Nanobody variants against SH3 domain-binding glutamic acid-rich-like protein 2-A

The target is SH3 domain-binding glutamic acid-rich-like protein 2-A: MVIKVFLASSSSFVTIKKRQQEVLQFLEANRIEYEEVDITMLEEMRQWMYKNIPKDRLPGQGNPLPPQIFNDNAYCGDYESFFESKESNTVFLFLQLKARPAQKEL

The starting nanobody, numbered sequentially along its chain: EVQLVESGGGLVQPGGSLRLSCAASGFEFGLYAMSWVRQAPGKGLEWIGRIGIIGGTFYNPSLKSLVTISRDNSKNTLYLQMNSLRAEDTATYYCARHYGGNWGMDYWGQGTTVTVSS

This is the structural model for those sequences.
């Protein structure tokens, strides 16, 4: 299973740029494997993203904004959901990742 | 055929600066995260850093102040800027392409050698 972060590689919006970097920096700091998926140059991936976000999670108007986070094909959430999961210490649940067993110790 | 070719290595004095290049061909360069890795003589591989498809950079904490990674997707070229070089920076420097996530590297260049010596 690998986390996929759908990103806009050419956004001129500072807020979107900051949010995308914030997600990636968090994943790096926590040693979480992830893949970046460009939705600016890859229309097919952008359409896949729109189609695979649950209807009740879509914005009321317009298109969902990057970053959008998936675990393989399973939707995790947008930046706001990610931020809330950090604040409530539920990030692994949000990312649908299993905790490592403590039994690997000596 | 995926090819990565590093260049710009050579002899440099301590305290000097050097810019390495990695020319990529045979794949869509802008869709891949890329890393620099080095190997000092008789030592293991040391990861230097990675640059993602949106230009975000991530560095080995021990090297963070000494290096800057950039890319020019219009030229299919990855760069490594190194400053304040020391003798311990003597190594062969490789570029590598990531595949399937931020940990896996599937294709590597042959390397370019940097020697830091007075």

Nothing here is measured: the structures are predictions, and every outcome is inferred from them.

1. F58->M/G100->N sharply decreases predicted affinity relative to the starting design, which remains the current lead. In CDR2, F58 lies against the target's helical Q25 and E28, while G100 in CDR3 only grazes target V2, E33 and E35. The variant cannot be placed reliably on the target. Losing the flat ring may matter, but the two swaps cannot be separated here.

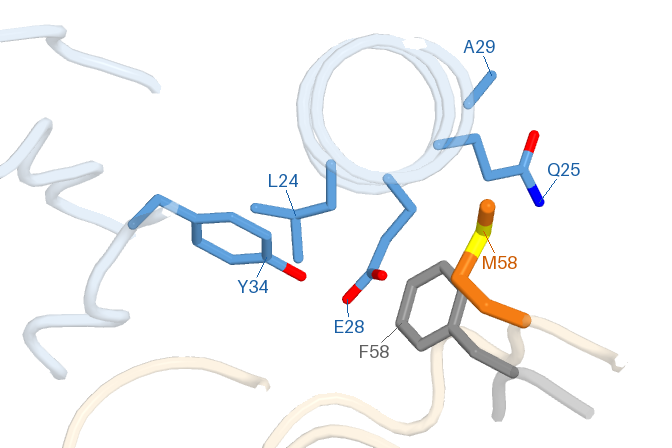
F58->M near target L24, Q25 and E28, with the old side chain gray, the new one orange and target residues blue. Only one of the repeated predictions is pictured each time, with dashes for its possible hydrogen bonds; the text counts only contacts that most of the models share.

2. The L31->N/N102->G variant underperforms badly in silico. L31 in CDR1 normally rests on target L42, and N102 in CDR3 hydrogen-bonds to target E28 and the backbone of Y34. The swaps remove both a hydrophobic contact and a hydrogen-bonding amide, and either loss could explain why no convincing complex emerges.

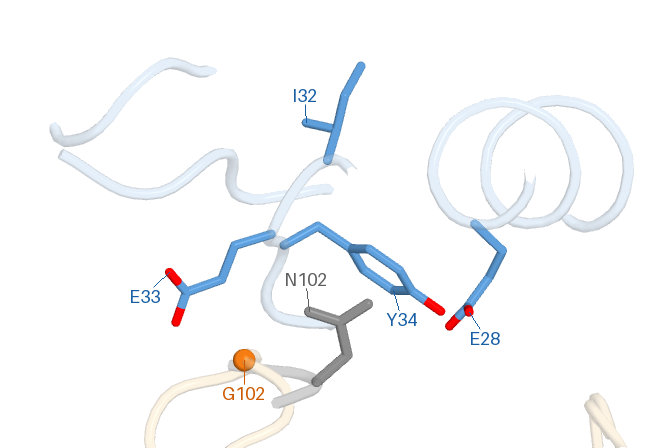
N102->G, overlaid on the lead's pose, with target E28, I32, E33 and Y34.

3. With I53->K/N102->H, predicted affinity falls steeply. I53 in CDR2 sits against E36 and D38 on a target strand, with a backbone hydrogen bond to E36. Lysine might seem suited to these acids, yet the binding mode becomes uncertain. The cost may lie in isoleucine's lost packing or in histidine failing to reproduce the hydrogen bonds of N102.

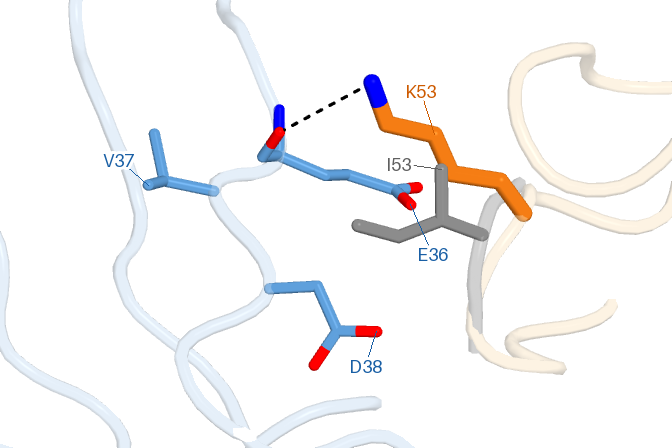
I53->K beside target E36, V37 and D38.

4. F58->Q alone produces a large decrease in predicted affinity. No dependable pose remains, and this time position 58 is responsible. The aromatic ring probably gives target Q25 and E28 a broad surface to lie against, which a flexible, polar glutamine cannot supply.

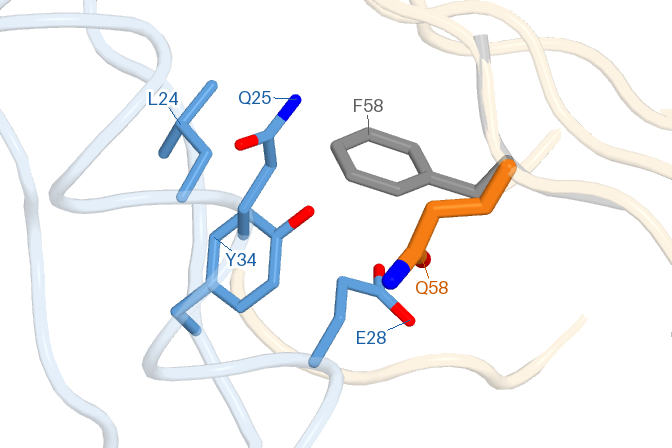
F58->Q, overlaid on the lead's pose, with target L24, Q25, E28 and Y34.

5. The single swap I53->H underperforms the current lead by a wide margin in silico. The contacts with target E36 and D38 give way to an unresolved interface. A flat, polar imidazole seems a poor substitute for a branched hydrocarbon here, despite the acidic neighbours.

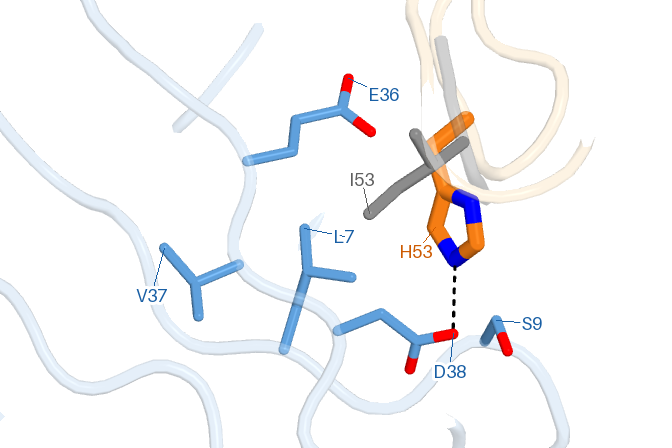
I53->H among target L7, S9, E36 and D38.

6. For N102->P, predicted affinity drops heavily. Asparagine bonds to target E28 and pairs backbone to backbone with target Y34. Proline lacks both the side-chain amide and the backbone NH, and it constrains the loop, which plausibly explains why the variant finds no settled position.

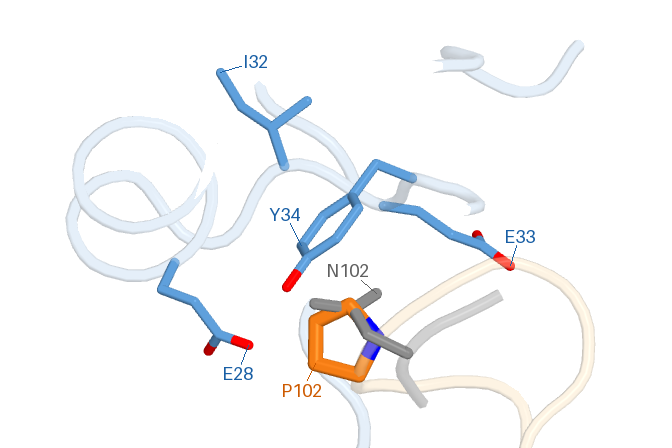
N102->P next to target E28, I32, E33 and Y34.

7. Combining I54->F/G56->I in CDR2 greatly decreases predicted affinity. I54 nestles among target L7, S9, Q20 and L24, whereas G56 just brushes target Q21. Both swaps add bulk, and phenylalanine may overfill the space between strand and helix, although without a trustworthy pose that is conjecture.

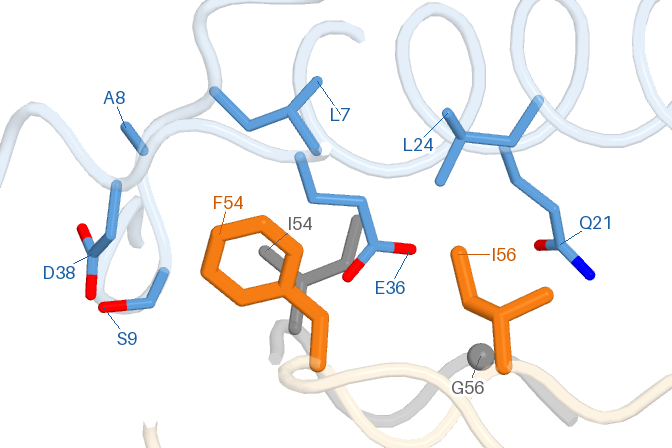
I54->F/G56->I with target L7, S9, Q21 and L24.

8. A33->K/F58->K strongly underperforms in silico. A33 in CDR1 hardly reaches target E36, and F58 covers target Q25 and E28. Each lysine would have an acid nearby, but no credible complex forms. Removing the ring could be enough, as in variant 4, so the effect at position 33 is unknown.

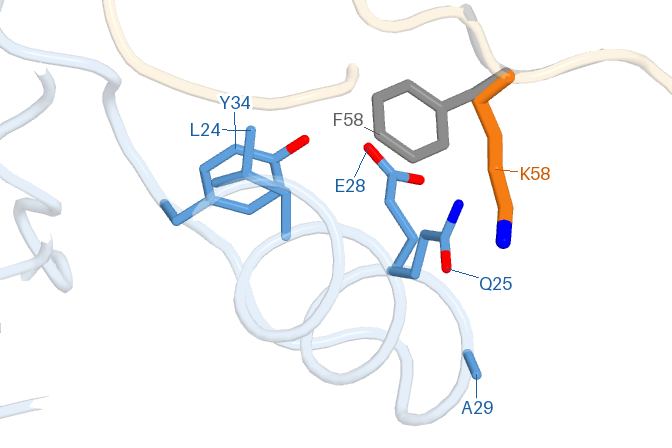
F58->K, overlaid on the lead's pose, with target L24, Q25 and E28.

9. After R50->M/I54->L, both in CDR2, predicted affinity is far lower. Neutral methionine cannot keep the salt bridge from R50 to target E28, and leucine shifts the branch point of the side chain facing target L7 and L24. The docking is unreliable, and either charge or shape could be at fault.

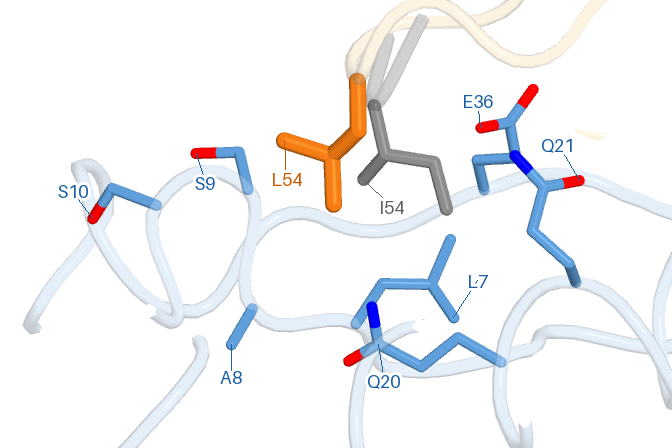
I54->L, overlaid on the lead's pose, with target L7, S9 and Q20.

10. The pair I53->D/G101->N also underperforms severely in silico. Aspartate would put a negative charge beside target E36 and D38, where repulsion is likely. G101 in CDR3 only skims target E33, Y34 and E35, though its flexibility may help position the binder's N102. No clear pose is available to test either idea.

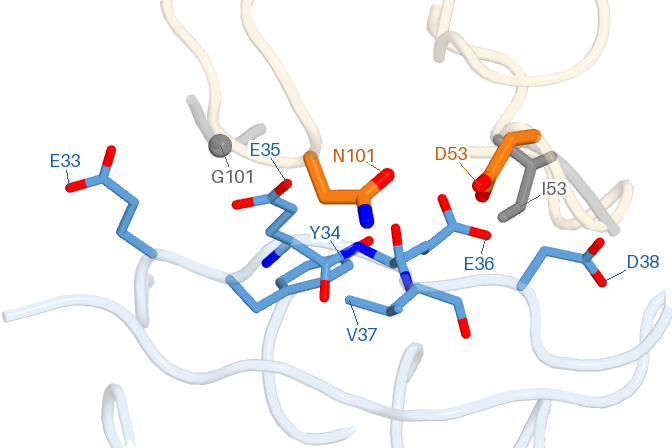
I53->D/G101->N, overlaid on the lead's pose, along target E33 to D38.

11. G52->S increases predicted affinity, and this variant becomes the current lead. In CDR2, glycine makes only glancing contact with target E36, and serine adds a similarly light touch on target L24. Elsewhere, binder N102 gains a hydrogen bond to the backbone of target I32, while I54 loses its packing with target S9 and W103 with target R31. Serine's own contacts hardly explain the gain; it may subtly reseat the loops.

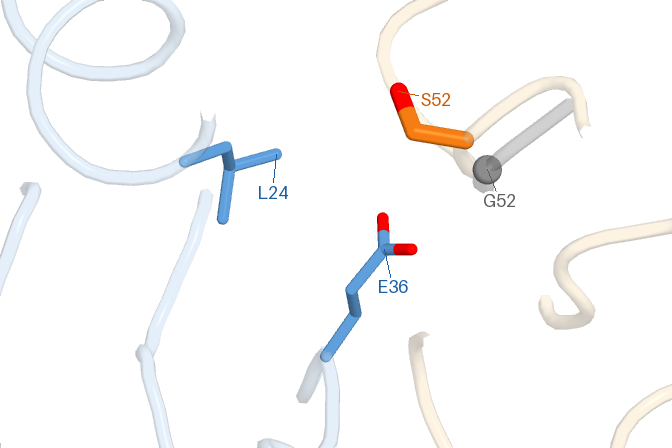
G52->S near target L24 and E36.

12. On the S52 background, I53->V/M105->Q brings a large decrease in predicted affinity. In the current lead, I53 meets target L7 as well as E36 and D38, while M105 in CDR3 scarcely contacts target L106. The variant has no well-defined binding mode, and the shortened side chain at 53 is the likelier cause, given how much more of the target it touches.

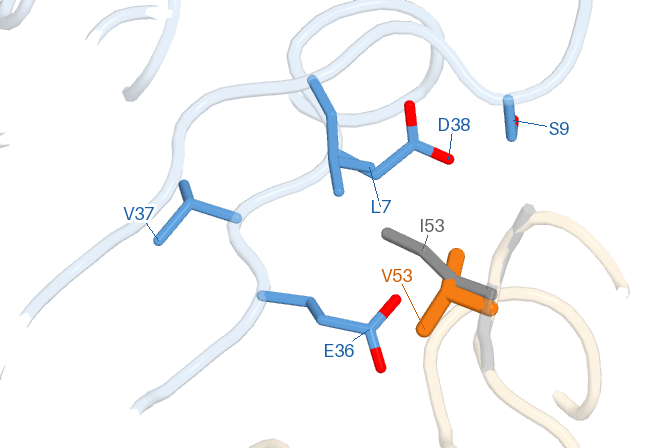
I53->V with target L7, S9, E36 and D38.

13. L31->P/I54->A underperforms the current lead in silico. P31 keeps leucine's contacts with target M41 and L42 but gives up D38. Where I54 fits against target L7, Q20 and L24, alanine only grazes L7, A8, S9 and Q20. The complex persists with thinner packing at both sites, and either could account for the decrease.

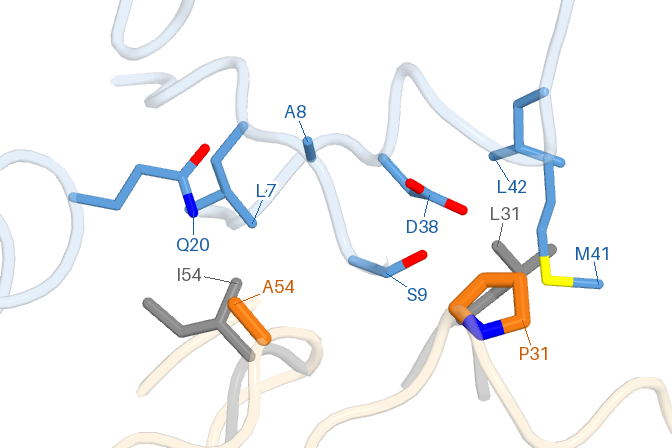
L31->P/I54->A with target L7, Q20, D38, M41 and L42.

14. By itself, I53->V decreases predicted affinity sharply, so variant 12 needs no contribution from M105->Q to explain it. Valine is still hydrophobic and beta-branched, yet the model no longer settles on a pose. Isoleucine's extra carbon apparently matters for filling the surface formed by target L7, E36 and D38.

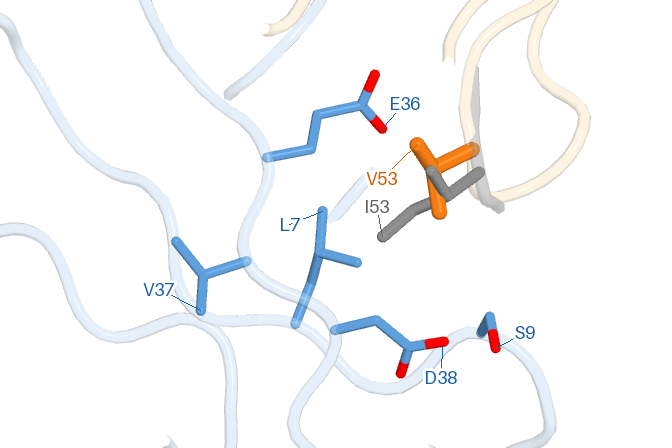
I53->V beside target L7, E36, V37 and D38.

15. With L31->R/G100->S, predicted affinity decreases. Binder R31 holds on to target L42 but loses leucine's packing with D38 and M41, and forms no salt bridge in return. S100, like glycine, only brushes target Y34 and E35. The contacts point toward position 31, although that swap is not tested alone.

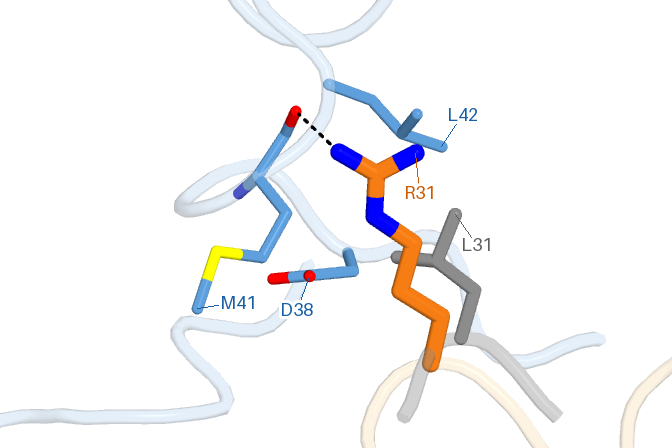
L31->R near target D38, M41 and L42.

16. E28->Y/G56->V outperforms the current lead by a wide margin in silico, and both swaps are carried forward. The binder's own E28, in CDR1, lightly touches target M41, and tyrosine there makes no lasting contact. V56 packs against target Q21, which glycine barely reaches. Binder I54 also regains target S9, and W103 picks up target V2 and a hydrogen bond to the Y34 backbone. The new packing is a plausible cause, but removing an acid near an acidic surface may also help.

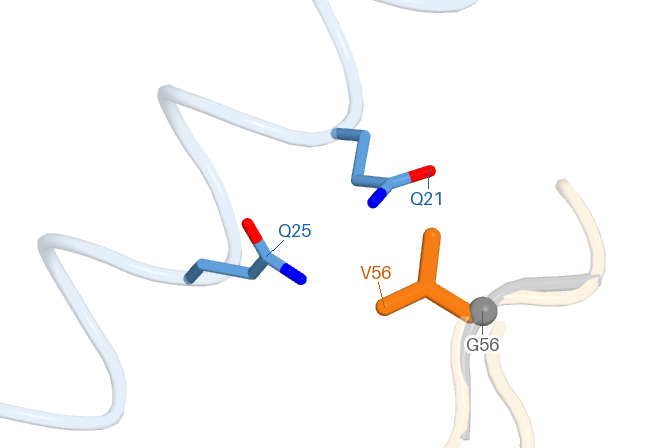
G56->V beside target Q21 and Q25.

17. Y28->T/W103->K increases predicted affinity over the current lead and replaces it. T28 restores a faint contact with target M41. In CDR3, K103 gives up tryptophan's packing on target V2 and its bond to the Y34 backbone, but still lies along target E33 and forms a salt bridge with E35. The charge pairing probably outweighs those losses, though T28 may share the credit.

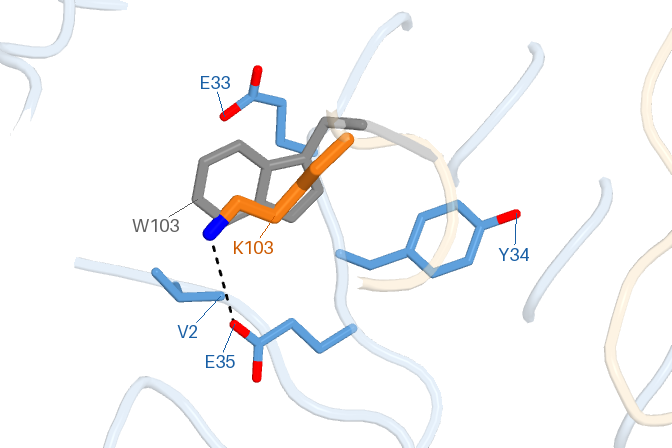
W103->K with target V2, E33, Y34 and E35.

The best design overall is variant 17, which carries E28->T/G52->S/G56->V/W103->K, has a confidently modelled interface and far outperforms the start in silico: EVQLVESGGGLVQPGGSLRLSCAASGFTFGLYAMSWVRQAPGKGLEWIGRISIIGVTFYNPSLKSLVTISRDNSKNTLYLQMNSLRAEDTATYYCARHYGGNKGMDYWGQGTTVTVSS

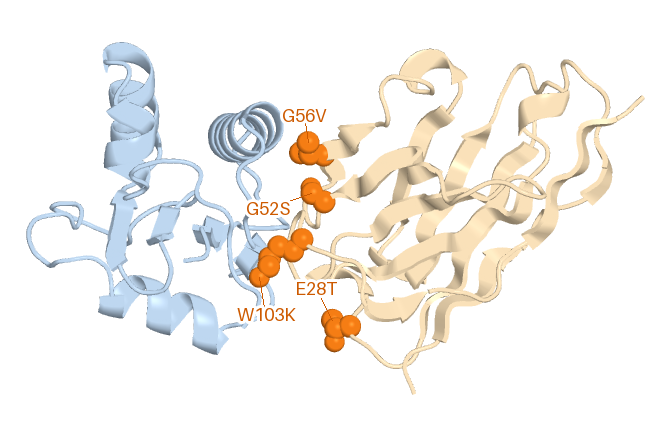
The final complex, with the target pale blue, the binder pale orange and side chains that differ from the start as orange spheres.

The predictions favor a binder whose CDR2 presents closely fitted hydrophobic side chains: I53 against target L7, E36 and D38, I54 among target L7, S9, Q20 and L24, and aromatic F58 along the target helix at L24, Q25 and E28. L31 extends this packing to target D38, M41 and L42. The polar anchors are R50 and N102, which both engage target E28, with N102 also bonding to the target backbone at I32 and Y34. Serine is favored over glycine at 52. Valine at 56, against target Q21, and lysine at 103, paired with target E35, also appear favorable, although each arrives with a second swap.

The clearest things to avoid, each computed as a single swap, are valine or histidine at 53, glutamine at 58 and proline at 102. Paired swaps argue more tentatively against replacing L31, reshaping I54 or neutralizing R50. Acidic as this site is, positive charge appears to pay where it makes a salt bridge, and variants that put it in place of L31, I53 or F58 all have lower predicted affinity.